User: The target is an ATP-dependent endonuclease from Intrasporangiaceae.

Target sequence: MEPPRPGAVARPVVLVEGESDAVVVRALLRDRAPGVGVTPMGGVTNLLRFLDRLGGPGPHVLALVDQGETRFATGALRRHGVRAESVEELAWHGVFVCERDLEEVLIRGLGPGTVVDTLAGMGEGAAFETFTRMPQWRGRPVADQLHRFAGSGSGRKARLAARLVERLDPGALPAPLDALVAAAAAVPLP

Starting minibinder: MSKNDKTYEAIKEIAKDPKNREKAMKLLKKFIEELTTSEDAYGLDTFRNINKAAILLSKLEKQ

Structure prediction before any mutation:
């Protein structure tokens, strides 16, 4: 990396798409990387603007994106002279990719039973049961039902994510969260 | 190929044998510490190799 830009090295941050992602990542970094902040971009299409403001790619900026959003990350890095065409290459440059999305990572990492129990503890058990009996959802794998249910309703995604992150084993985080936390913990602090 | 790239690749080669899992993990932790405290800690070569090492370390921890 080139020397820091004039005006001092900024506090390191993880850029995430939205607030539900930020809730999860803040919780994951609390103990392992407390000096690294988390900034929701308000959409992955803003990634290039954030990189421009932060002085380009480097150890001061990490990002978490969904699988379907990798083209915005590859484009943003390319505008800064960095070629990263695969999920692996993106990770080398601090961009970590969720298979499908963060909700899928959490559901797979915890297992559908734990997620159902968590929903019940939030008072959402009856609503989820009703949802699973709808014709278009009846008979589908419970993990798929959970994924769709989590994305429905106002604010449910963020509330559920906040509860699910508390259930993760910090010593056995699901990919790409394990790599993200490891990279954040290794970031040089100003 | 940088010096850091060569070091990473040597550790990756060691890690291919499952019997070397703990040895490779110790080497990766040492490598990350050396990179993060180096004079070039903010360089792009250093940054790339920190991330490569962190990713491999995470994979080995899960085996």
């Amino acid at each position: 990396m080139e020397p820091p830009r004039p005006g001092a090295v900024a506090r390191p941050v993880v850029l995430v798409e939205g607030e539900s992602d930020a809730v999860v990542v803040r919780a994951l970094l609390r103990d392992r990387a407390p000096g690294v902040g988390v900034t929701p971009m308000g959409g992955v299409t803003n990634l290039l603007r954030f990189l421009d403001r932060l002085g380009g790619p480097g150890p001061h900026v990490l990002a978490l994106v969904d699988q379907g959003e990798t083209r915005f990350a590859t484009g943003a890095l390319r505008r800064h002279g960095v070629r990263a065409e695969s999920v692996e290459e993106l990770a080398w440059h601090g961009v970590f990719v969720c298979e499908r999305d963060l909700e899928e990572v959490l559901i797979r990492g915890l297992g559908p039973g734990t997620v159902v129990d968590t929903l019940a503890g939030m008072g959402e058990g009856a609503a989820f049961e009703t949802f699973t009996r709808m014709p278009q959802w009846r008979g589908r794998p419970v993990a798929d039902q959970l994924h769709r249910f989590a994305g429905s309703g106002s604010g449910r995604k963020a509330r559920l994510a906040a509860r699910l992150v508390e259930r993760l084993d910090p010593g056995a985080l699901p990919a790409p969260l394990d790599a993200l936390v490891a990279a954040a913990a290794a970031v040089p602090l100003p | 190929m940088s010096k850091n790239d060569k070091t990473y690749e040597a550790i990756k080669e060691i890690a291919k044998d499952p019997k070397n899992r703990e040895k490779a993990m110790k080497l990766l932790k040492k490598f990350i510490e050396e990179l993060t405290t180096s004079e070039d800690a903010y360089g792009l070569d250093t940054f790339r190799n920190i991330n490569k090492a962190a990713i491999l370390l995470s994979k080995l921890e899960k085996q």

All structures and binding outcomes here are computed predictions, not experimental measurements. What do the binder substitutions L44F and K62M do?

Model: The variant is predicted to bind more weakly, so the starting design remains the template. On binder helix 3, L44 grazes target P57 and G58, while K62 forms a salt bridge with target D178 and a hydrogen bond to the backbone of target L173. Methionine cannot replace those polar interactions, a plausible cost, though the variant has no reliable pose to confirm it.

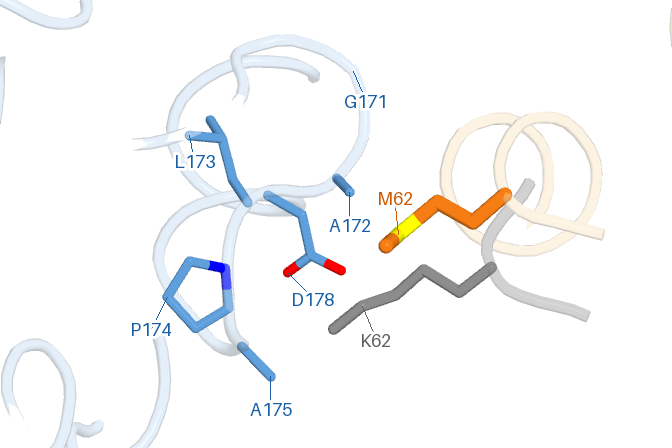
K62M near target L173 and D178, with the old side chain gray, the new one orange and target residues blue. Each close-up shows one of several predicted models, with close polar atoms joined by dashes; only those that persist from model to model count as bonds in the text.

User: What about I32M with N51D?

Model: Predicted affinity decreases sharply, and the binder's placement becomes uncertain. Binder I32, on helix 2, only brushes target A186, but N51, on helix 3, rests against target W92 and hydrogen-bonds to its backbone. Aspartate adds a charge and lacks asparagine's hydrogen-bond donor, which may break that link.

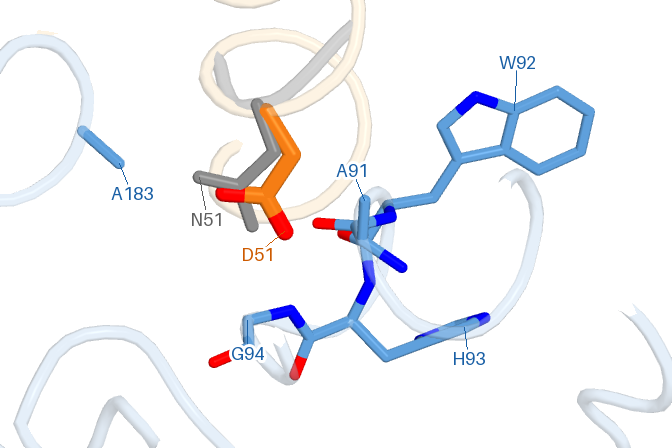
N51D, overlaid on the template's pose, near target A91, W92 and H93.

User: And Y42N with I55K?

Model: Predicted binding is much weaker. In the template, loop residue Y42 lies against target V9, P59 and P188, and I55 on helix 3 meets target A91 and F96. A charged lysine probably suits that nonpolar patch poorly, but there is no dependable pose, and the two effects cannot be separated.

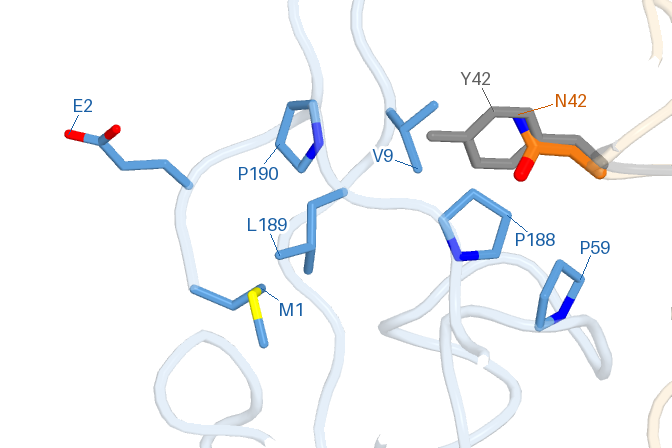
Y42N near target V9, P59 and P188.

User: How do F47W and K62R fare?

Model: This variant is predicted to bind more tightly and becomes the template. On helix 3, W47 keeps phenylalanine's contacts with target G58, P59 and L62, gives up H93, and reaches V187 and P188. The larger ring may fill this hydrophobic site better. Binder R62 retains the salt bridge to target D178 but loses the backbone bond to L173. Binder L44 also settles against target P57, and binder I55 against target A179. The credit belongs to the pair.

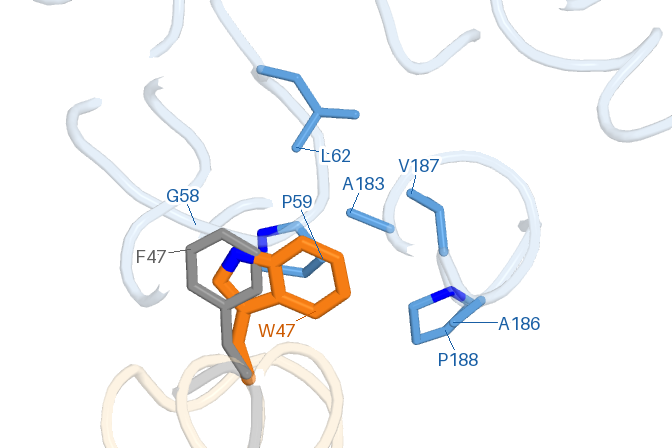
F47W among target G58, P59, L62, V187 and P188.

User: What happens with W47M and A54F?

Model: The predicted effect is strongly negative, with no clear binding arrangement. Flexible methionine probably cannot cover the hydrophobic surface that tryptophan spans. Binder A54, on helix 3, lightly touches target A182 and A186, and a phenyl ring there could crowd the target's helix.

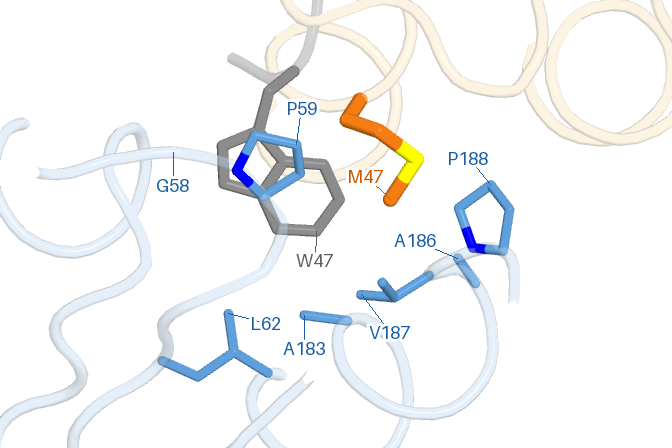
W47M among target P59, L62, V187 and P188.

User: Suppose the substitutions are N51E and A54E.

Model: They are expected to hurt considerably. In this template, binder N51 hydrogen-bonds to the backbone of target A91 and W92. Glutamate's side chain cannot donate such bonds, and at binder position 54 it would bring charge to target A182 and A186. Both explanations are inferences, since the pose is unresolved.

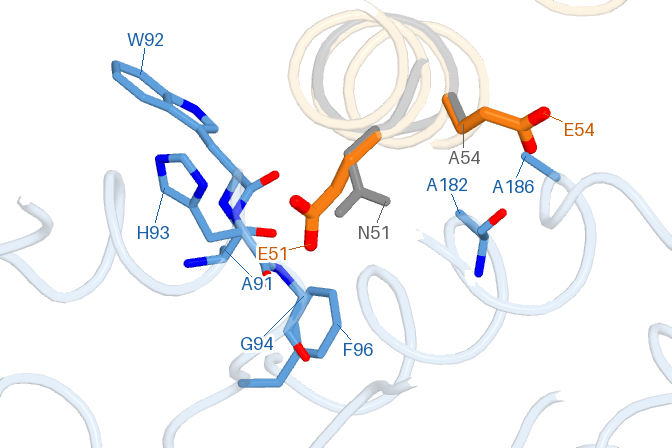
N51E and A54E, overlaid on the template's pose, near target A91, W92, A182 and A186.

User: What of L44M and K52D?

Model: The variant is predicted to bind far more weakly and cannot be placed reliably. Binder L44 contacts target P57, and K52, also on helix 3, lies against target W92. Methionine stays hydrophobic, whereas aspartate replaces lysine's long, positively tipped chain with a short acid, probably a poor partner for an aromatic ring.

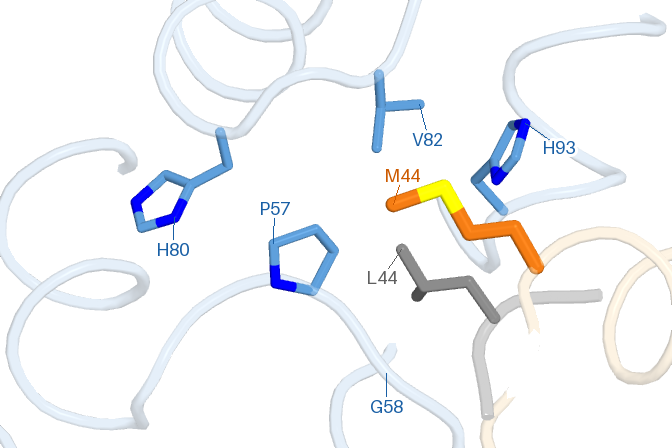
L44M near target P57, G58 and V82.

User: How about W47K with N51W?

Model: Predicted affinity falls steeply, leaving no trustworthy pose. Lysine would put a charge beside hydrophobic target P59, L62 and V187, while tryptophan replaces the compact amide bonded to the backbone of target A91 and W92. Either could be damaging.

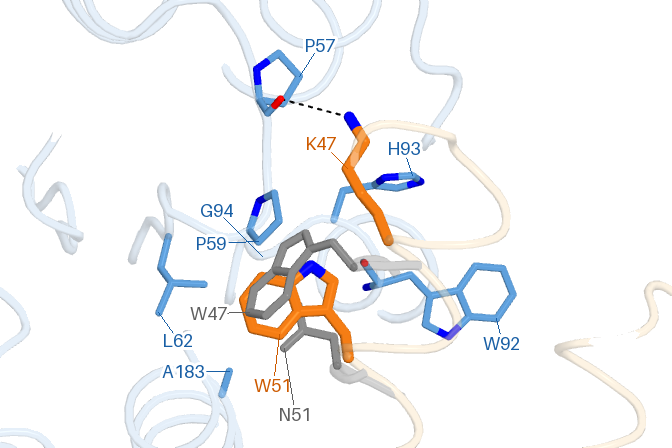
N51W and W47K near target P59, L62, W92 and H93.

User: And Y42F with A54R?

Model: Predicted binding is weaker. Phenylalanine preserves the ring that meets target P59 and P188, dropping only the hydroxyl. Arginine is the more drastic change, adding bulk and charge opposite target A182 and A186, but the modelled complex is too uncertain to show the cause.

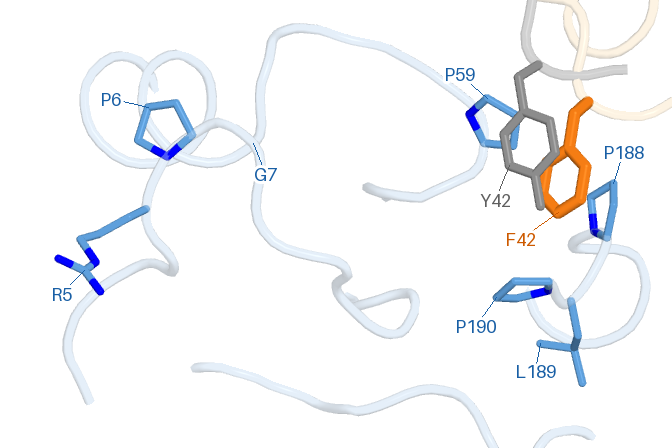
Y42F near target G7, P59 and P188.

User: What do Y42W and R48Q give?

Model: The predicted effect is negative, again without a settled pose. Tryptophan enlarges the binder loop's ring beside target P59 and P188. Glutamine shortens and neutralizes a helix 3 side chain that leans on target H93. Crowding in the loop or a poorer histidine contact could each contribute.

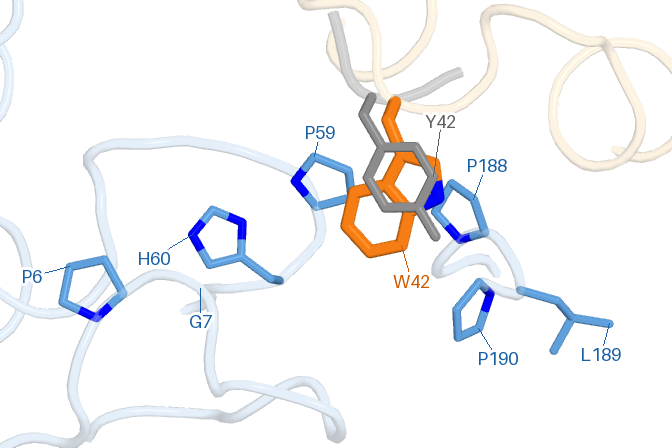
Y42W near target G7, P59 and P188.

User: What about K3E and S58L?

Model: Predicted affinity increases greatly, and both substitutions enter the template. On helix 3, S58 only skims target D178 and A182, whereas leucine sits against target D178 and A179. Binder K59 gains a salt bridge to target E88, binder W47 trades target P188 for A183, and binder I55 leaves target A179. Leucine's added nonpolar surface is a plausible explanation. Position 3, on binder helix 1, has no lasting target contact before or after, although an indirect contribution remains possible.

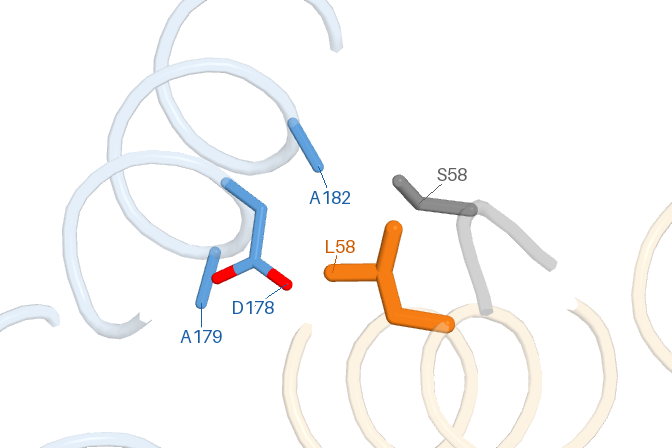
S58L beside target D178, A179 and A182.

User: How do T37M and K52W compare with that?

Model: They are expected to hurt badly, and no convincing pose emerges. Binder T37, on helix 2, has no stable target contact, while K52 lies against target W92. Together with K52D, this hints that a slender, positive chain suits that ring, though neither substitution is tested alone.

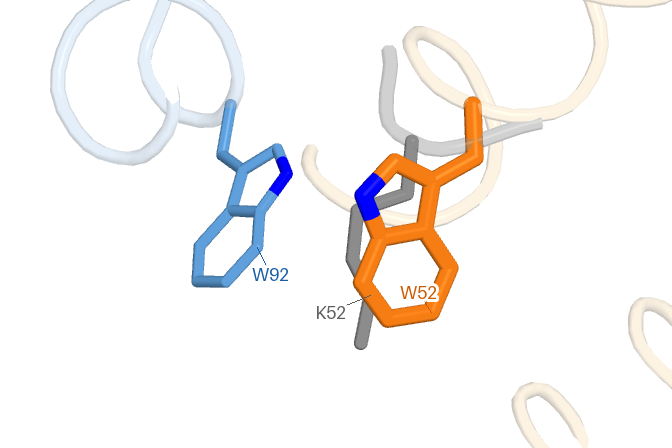
K52W beside target W92.

User: And N51V with K52E?

Model: Predicted binding is far weaker. Both new residues still touch target W92, but valine loses the backbone hydrogen bond and glutamate reverses the charge beside the ring. Among other shifts, binder W47, I55 and L58 lose target A183, A91 and A179, respectively. Merely touching target W92 appears insufficient.

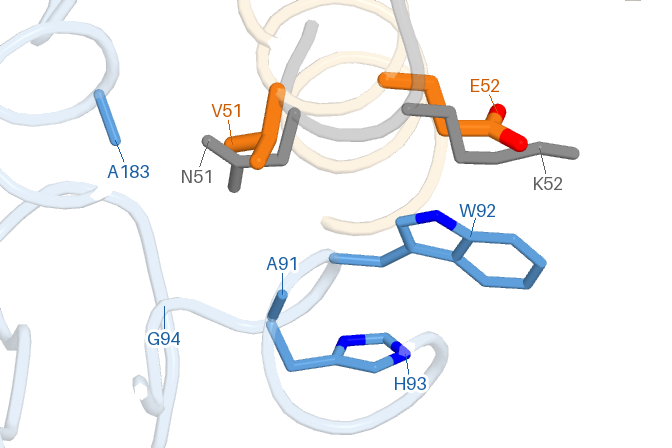
N51V and K52E near target A91, W92 and H93.

User: What follows from R48A and N51R?

Model: Predicted affinity decreases markedly. Binder R51 hydrogen-bonds to the backbone of target G58, V61 and H93 instead of W92, but A48 keeps little contact with target H93. Binder W47 loses target L62 and A183 while regaining P188, and the bridge from binder K59 to target E88 disappears. The new hydrogen bonds seem to come at the expense of the surrounding fit.

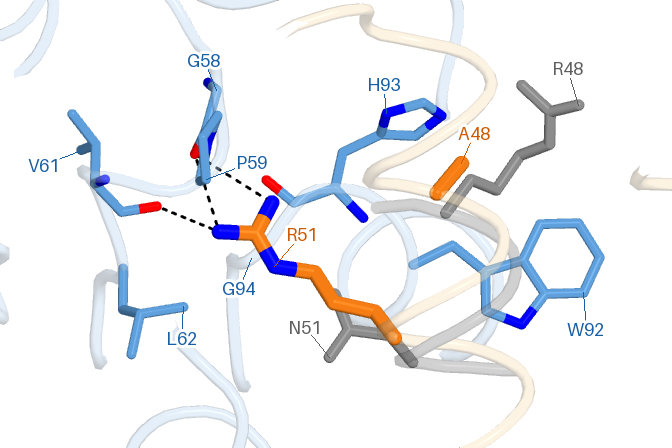
N51R and R48A near target G58, V61, W92 and H93.

User: How about L44R with R62M?

Model: The variant is predicted to bind more weakly. Where binder L44 now only grazes target P57 and G58, arginine contacts target P57 and V82 and bonds to the backbone of H80. However, M62 gives up this template's salt bridge to target D178 and backbone bond to L173. That loss may outweigh the gain, consistent with K62M.

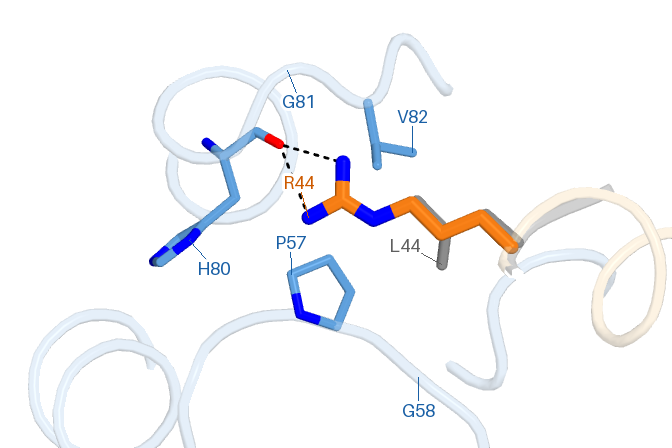
L44R near target P57, H80 and V82.

User: What do Y42G and G43S do?

Model: The predicted effect is positive, making this variant the template. Binder Y42 had come to contact target G7, A8, V9, P59 and P188, with backbone hydrogen bonds to A8 and V9. Glycine merely brushes target G7 and P59, and binder position 43 has no persistent contact either way. The contacts do not explain the gain; a more comfortable loop conformation is one possibility.

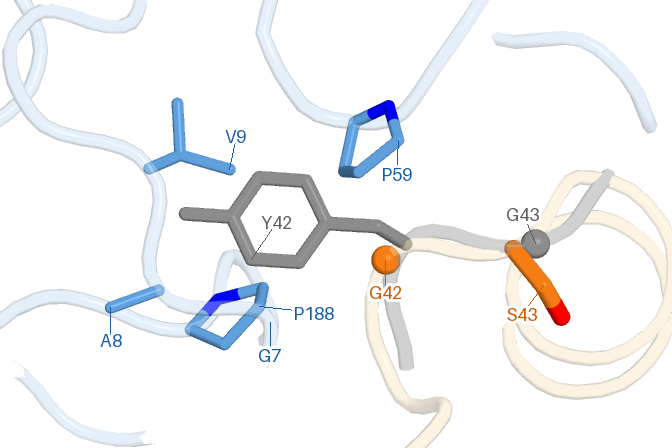
Y42G and G43S near target G7, A8, V9, P59 and P188.

User: And A41L with R48Y?

Model: Predicted binding is much weaker, so the template stands. Binder loop position 41 still meets target P188, and Y48 meets target H93 as arginine did, while binder T36 on helix 2 loses target A186. These modest differences hardly account for so large a drop, though extra loop bulk or the lost positive charge might matter.

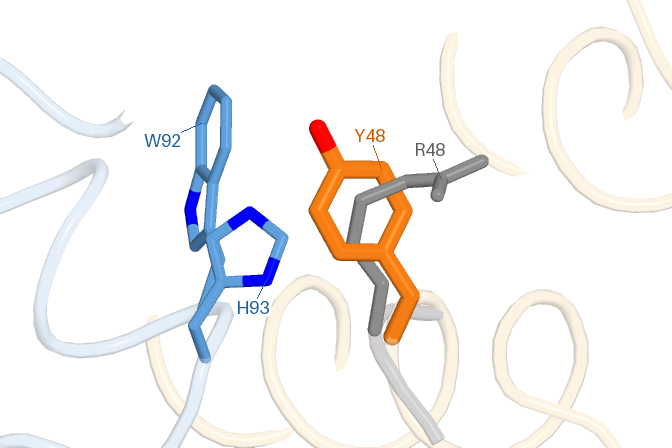
R48Y beside target W92 and H93.

User: Which design comes out best overall?

Model: The design carrying K3E, Y42G, G43S, F47W, S58L and K62R is predicted to bind far more tightly than the start, with a confidently modelled interface.

Final sequence: MSENDKTYEAIKEIAKDPKNREKAMKLLKKFIEELTTSEDAGSLDTWRNINKAAILLLKLERQ

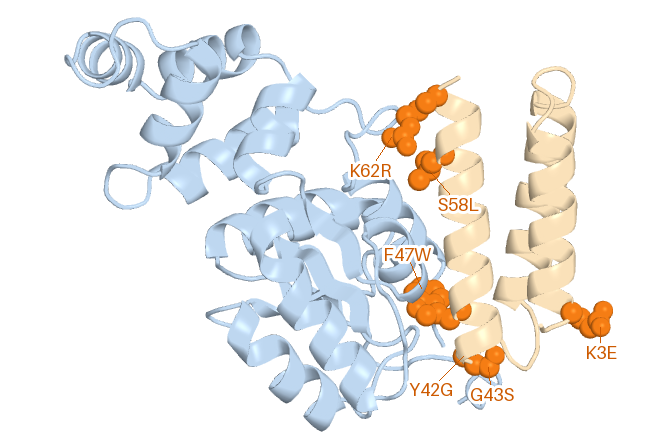
The whole final complex, with the target pale blue, the binder pale orange and side chains that differ from the start as orange spheres.

User: What does this target want from a binder?

Model: The predictions favor an interface carried by binder helix 3. A large aromatic, W47, covers target G58, P59, L62, A183 and V187. Aliphatic I55 meets target A91, and L58 meets target D178 and A179. The small, neutral amide of binder N51 bonds to the backbone of target W92, while the long, positive K52 and R48 lie against target W92 and H93. Binder K59 and R62 add salt bridges to target E88 and D178. At the edges, binder T36, A41 and L44 touch target A186, P188 and P57, and the binder's loop needs no aromatic at position 42.

The predictions disfavor replacing binder N51, K52 or R48, putting methionine or lysine at 47, adding bulk or charge at 54, charging 55, or removing the positive charge at 62. Because all substitutions come in pairs, these preferences are inferences. The best supported is to keep N51, since every variant that replaces it is predicted to bind far more weakly.